Substitutions in a minibinder against growth factor receptor-bound protein 2

Our target is growth factor receptor-bound protein 2, with this sequence: GGGWYYGRITRADAEKLLSNKHEGAFLIRISESSPGDFSLSVKCPDGVQHFKVLRDAQSKFFLWVVKFNSLNELVEYHRTASVSRSQDVKLRDM

We start from this 83-residue minibinder: LSLQERYQIFERAIRVYVRRMGGSAEDFRRRASNALEKISAILQALAAAGEDDAEFSDEEILARFDDPEQKELYRRAIRQALQ

Every structure and binding outcome here comes from computation rather than measurement.

We begin with Q44N and D52G, which together are predicted to destabilize the complex greatly. The binder's Q44, on helix 2, lies against target F51 and W64 and hydrogen-bonds to the backbone of K52 and L63, while its loop residue D52 touches target S33. The variant has no reliable pose. Asparagine may be too short for those bonds, though the loop substitution could also matter.

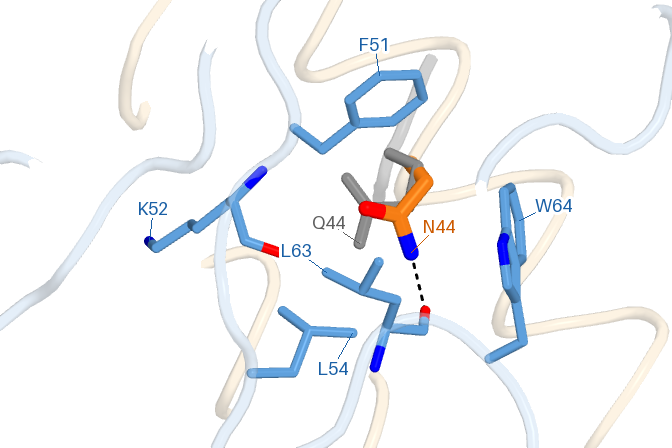
Q44N near target F51, K52, L63 and W64, with the old side chain gray, the new one orange and target residues blue. Dashes in these pictures mark polar contacts in a single prediction; the discussion ignores those that don't recur across predictions.

With Y7F and S40R, the modelled interaction gets much weaker. On helix 1, Y7 originally rests against target D56 and F62; on helix 2, S40 touches target W64 and bonds to its backbone. The variant cannot be placed with confidence, so we can only suspect that arginine crowds W64 or that the tyrosine hydroxyl is missed.

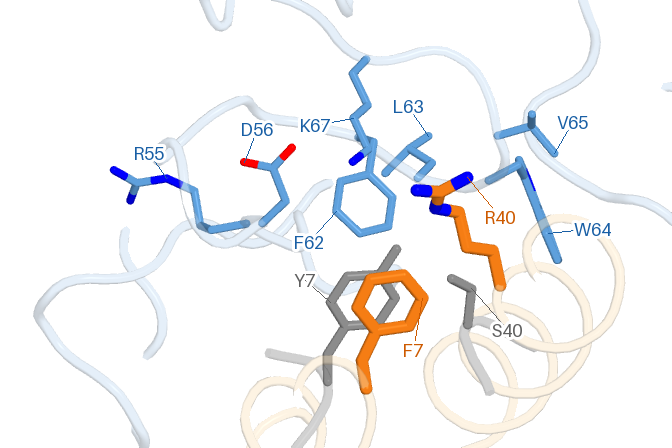
S40R and Y7F near target D56, F62 and W64.

Next, Q4R with A48P is predicted to diminish binding sharply. Binder Q4, on helix 1, bonds to the target backbone at V53 and R55, and the backbone of A48, on helix 2, bonds to target R11. No dependable pose remains. Proline may distort the helix, and arginine may be unwelcome beside the target's positive K52 and R55.

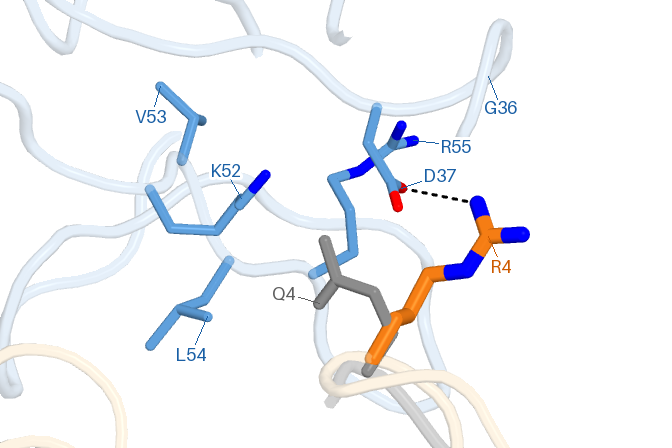
Q4R beside target K52, V53, L54 and R55.

The variant with Q4E, Q8T and A48M is predicted to bind far more weakly. E4 trades its bonds to the target backbone for a salt bridge with K52, but sits near the target's negative D37. On helix 1, T8 loses the bonds Q8 makes to the backbone of target R55 and D56. M48 adds contact with target F51, apparently too little to compensate.

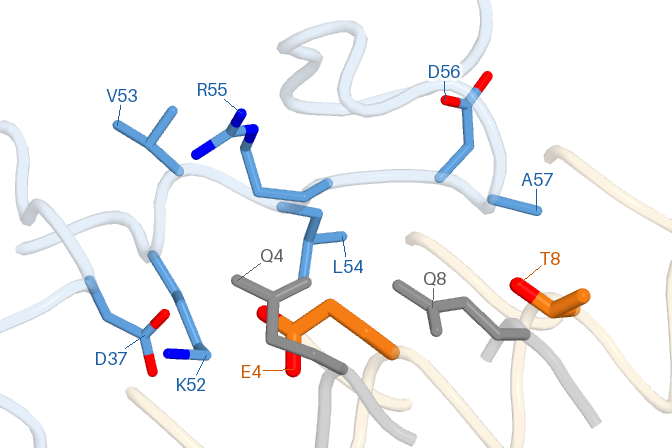
Q4E and Q8T with target D37, K52, R55 and D56.

Now take Q8L and R15K, both on helix 1: they are predicted to boost binding greatly. L8 still lies against target D56 but gives up the hydrogen bonds, and K15 grazes target A57 and Q58, where arginine had no lasting contact. Binder E11 even loses its salt bridge to target K67. The contacts don't explain the gain, although leucine's liking for helices might contribute. This becomes our baseline.

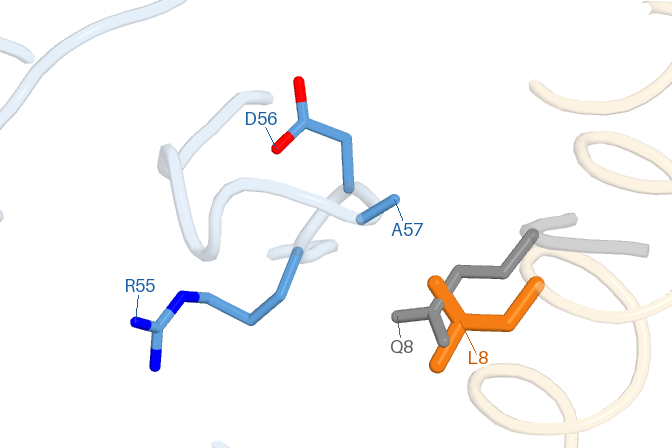
Q8L beside target R55, D56 and A57.

Adding S40A, A47H and A49K on helix 2 is predicted to stabilize the complex. Positions 40 and 49 only brush the target, before and after. H47 keeps the backbone bond to target R11, adds a hydrogen bond to S39, and settles against H50, F51 and K52. A ring that both packs and bonds plausibly suits this patch, but we cannot credit it alone. All three join the baseline.

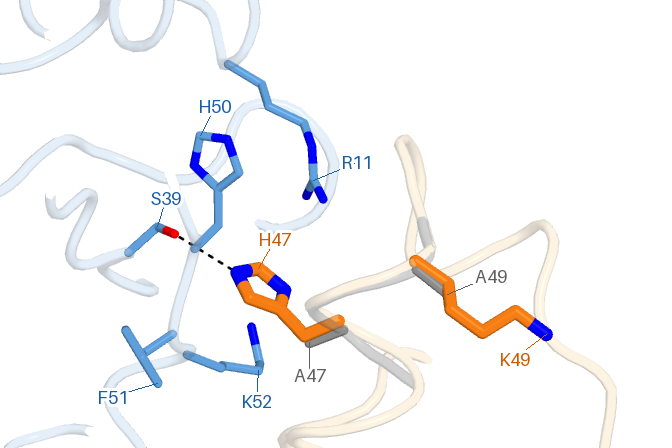
A47H and A49K with target R11, S39, H50, F51 and K52.

Y7M together with H47S makes the modelled interaction much weaker. M7 keeps contact with target F62 but loses D56. S47 bonds to the backbone of target H50, yet gives up histidine's packing and its bond to S39. Removing two rings probably leaves both helices fitting less closely.

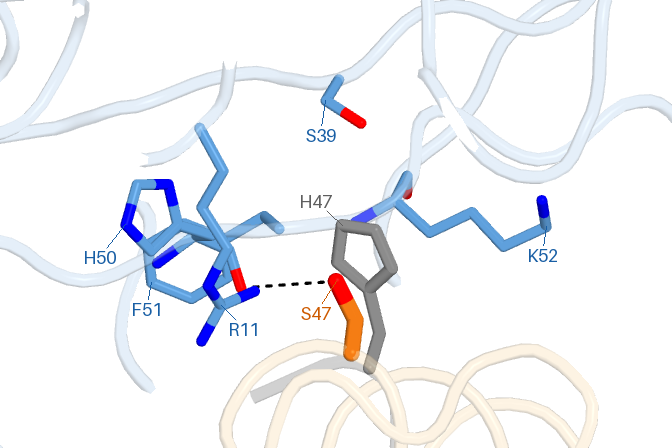
H47S among target R11, S39, H50 and K52.

For A41G and H47A, predicted binding is essentially unchanged, and the baseline stays. Position 41, on helix 2, hardly reaches target W64 and R85 either way. A47 retains only the backbone bond to target R11, but the binder's E51 gains bonds to target E32 and S33. These may offset the loss, or histidine may matter less than its contacts suggest.

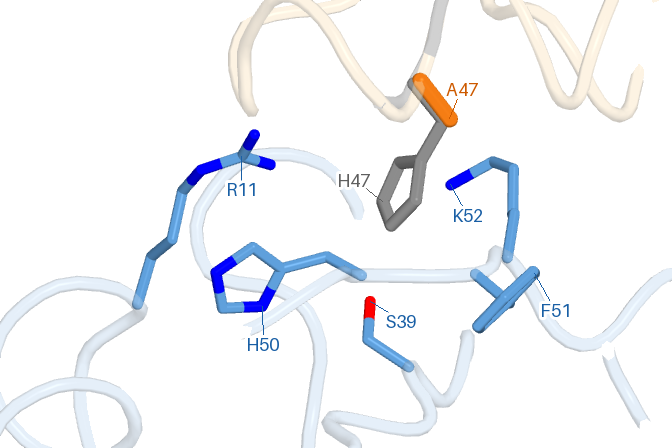
H47A with target R11, S39, H50 and F51.

With Q4V and E11D on helix 1, the binder is predicted to bind more tightly. V4 gives up a bond to the backbone of target R55 and only skims the surface. E11 bonds to the backbone of target A57 but sits near the negative D56; the shorter D11 instead forms a salt bridge with target K67. Binder Y7 gains a bond to the backbone of target W64, although binder K15 now approaches the like-charged K67. Better charge pairing at position 11 may contribute, and both substitutions carry forward.

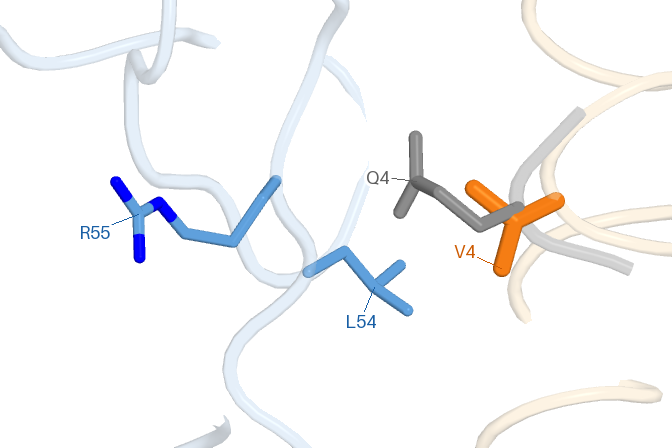
Q4V near target L54 and R55, with the old binder laid onto the new pose.

V4M and S33I are predicted to diminish binding. Both turn glancing contacts into packing: M4 against target L54 and F62, and I33, on helix 2, against target V65. These contacts don't account for the loss, but they warn us that more hydrophobic contact need not help.

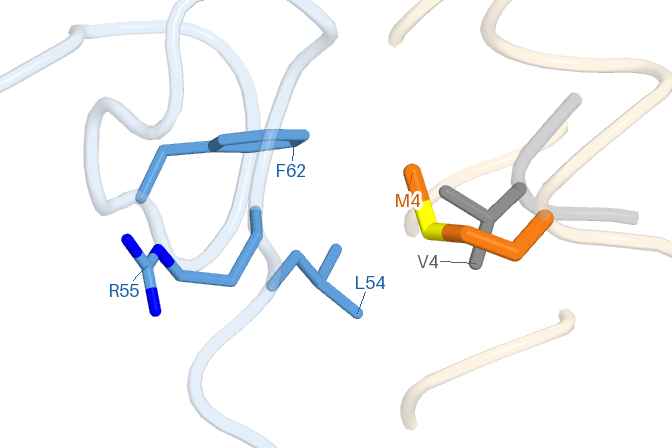
V4M beside target L54, R55 and F62.

Combining L36I, A41S and G50Q is predicted to destabilize the complex substantially. On helix 2, L36 leans on target V65, whereas I36 makes no lasting contact. S41 and the loop residue Q50 remain marginal. Isoleucine branches closer to the backbone and may have the wrong shape here, though all three substitutions could contribute.

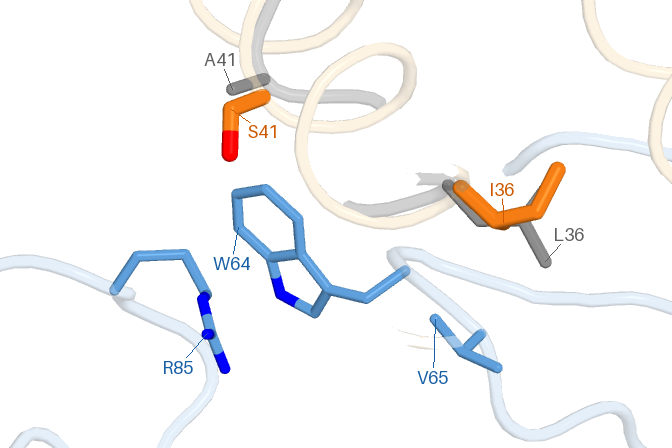
A41S and L36I near target W64, V65 and R85.

The modelled interaction gets far weaker with Y7Q, D11N and S33K. Q7 bonds to the backbone of target R55 instead of engaging F62 and W64, neutral N11 loses the salt bridge to target K67, and K33 finds no steady partner. The binder shifts, and its E37 and A40 lose contacts with target R85 and W64, respectively. The ring and the charge may together hold it in register.

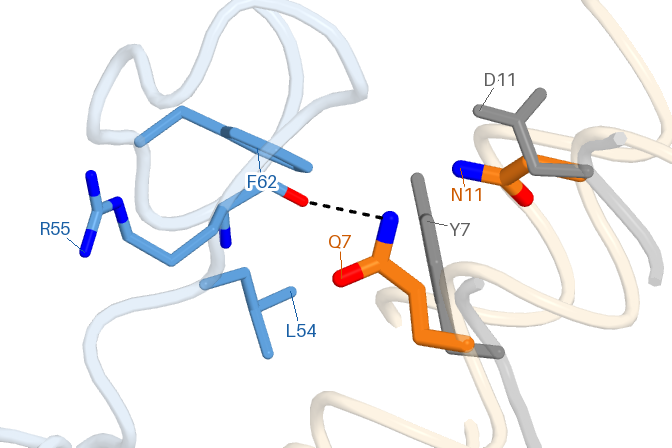
Y7Q and D11N near target L54, R55 and F62, with the old binder laid onto the new pose.

A variant carrying A41I and A48L is predicted to bind more weakly. I41 now presses on target W64, and L48 reaches target Q49 while keeping its backbone bond to R11. Binder E37 moves its packing from target V65 to R85. The added bulk may unsettle helix 2, but the contacts offer no clear cause.

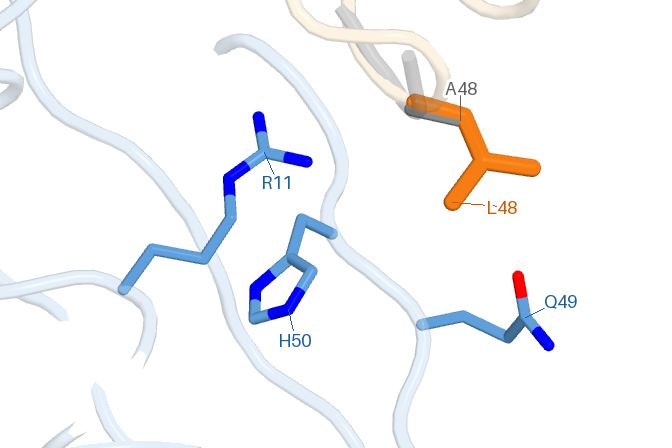
A48L with target R11, Q49 and H50.

L8Q and L43W are predicted to diminish binding greatly. Q8 recovers a bond to the backbone of target R55, and W43, on helix 2, touches target K52 as well as leucine's partner L54. However, binder D11 now lies near target D56. That repulsion, tryptophan's bulk or the loss of L8 could be responsible.

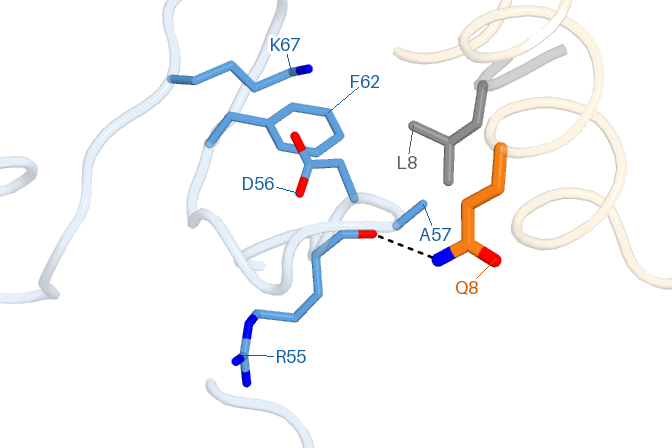
L8Q near target R55, D56 and A57.

With A40Y and Q44F, the complex is predicted to be strongly destabilized. In the baseline, both A40 and Q44 fit against target W64; the variant has no trustworthy pose. Phenylalanine cannot reproduce glutamine's hydrogen bonds to the target backbone, and tyrosine may not fit where alanine sits.

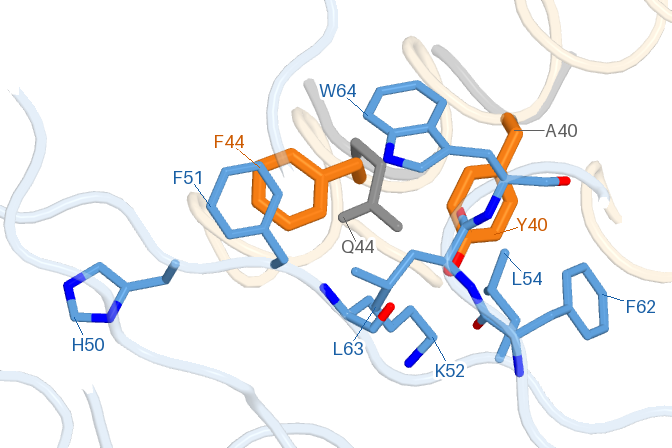
Q44F and A40Y near target F51, K52, L63 and W64, with the variant laid onto the earlier design's pose.

Next come D11N, S33K and Q44S, and the modelled interaction gets much weaker. Binder S33 only grazes target V65, but D11 pairs with target K67, and Q44 bridges the backbone of target K52 and L63. The variant's placement is uncertain. Presumably the lost charge and serine's short reach remove useful polar anchors.

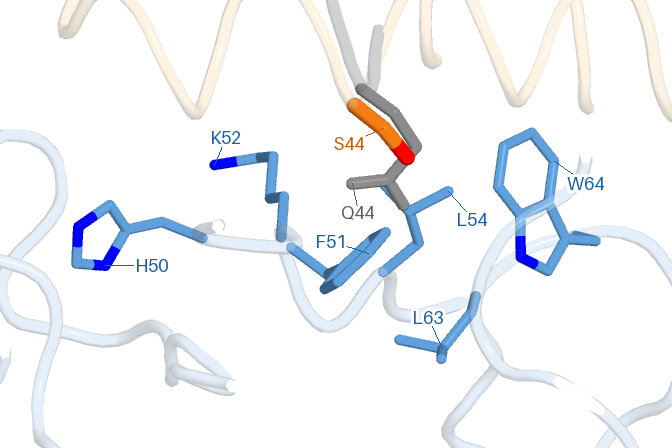
Q44S near target K52, L63 and W64, with the variant laid onto the earlier design's pose.

The Y7V and L43K variant is predicted to bind far more weakly. Valine lacks the ring and hydroxyl with which Y7 can engage target F62 and W64, while lysine brings a charge to where L43 meets the target's nonpolar L54. Either could hurt, but there is no convincing pose to inspect.

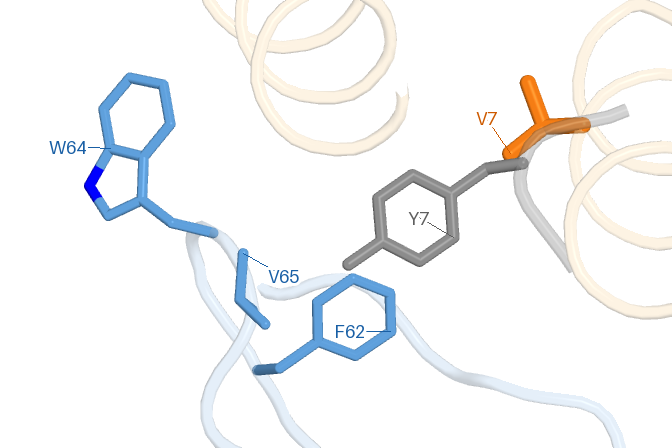
Y7V beside target F62, W64 and V65.

R29E with H47A is predicted to destabilize the complex. Position 29, on helix 2, has no steady target contact in either form, and A47 loses histidine's contacts with target S39, H50, F51 and K52. This time the binder shifts, separating its D11 from target K67 and breaking the bond from its Y7 to target W64. Since H47A is tolerated alongside A41G, its context or R29E itself may make the difference.

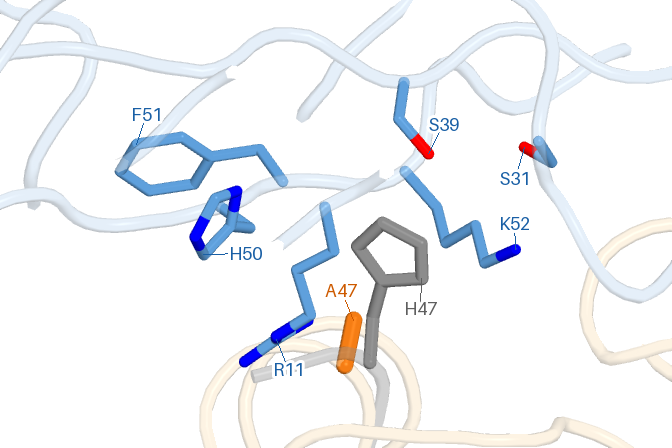
H47A near target R11, S39, H50 and K52.

L8I and A41G leave the modelled interaction about as strong as before, so the baseline stands. I8 rests against target D56 just as leucine does, and G41, like alanine, scarcely meets target W64. Both substitutions appear tolerated.

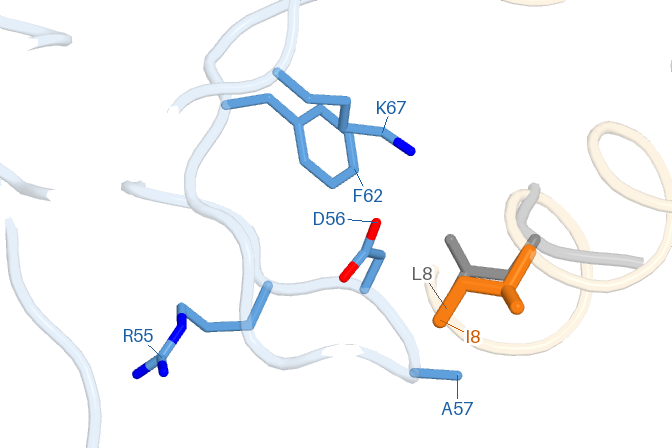
L8I beside target R55, D56 and A57.

The best design, then, carries Q4V, Q8L, E11D, R15K, S40A, A47H and A49K, and is predicted to bind far more tightly than the start. Here is its sequence: LSLVERYLIFDRAIKVYVRRMGGSAEDFRRRASNALEKIAAILQALHAKGEDDAEFSDEEILARFDDPEQKELYRRAIRQALQ

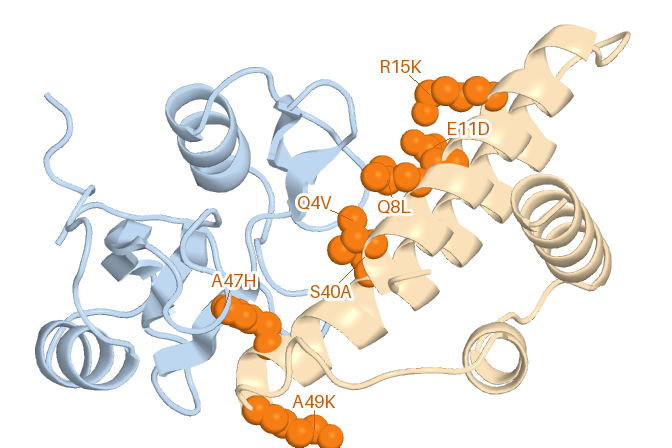
The final complex, with the target pale blue, the binder pale orange and side chains that differ from the start as orange spheres.

So what does this target want? Because the substitutions come in groups, our answer is an inference. On binder helix 1, the predictions favor tyrosine at 7, against target F62 and the backbone of W64; leucine or isoleucine at 8, against target D56; and aspartate at 11, paired with target K67. Valine is enough at position 4.

On helix 2, they favor glutamine at 44, whose amide reaches the backbone of target K52 and L63; every variant replacing it loses a reliable pose. Around it, they favor a small alanine at 40 beside target W64, and leucines at 36 and 43 against target V65 and L54. Histidine at 47 suits the patch around target S39 and H50, though alanine can serve in one setting. Binder E37 pairs with target R85, but is never varied.

The predictions argue against removing the ring at 7, neutralizing 11, or adding bulk at 40, 41, 43 and 48. Above all, they favor preserving the fit around the target's F51 to L54 and F62 to K67, since extra contacts often come with weaker predicted binding.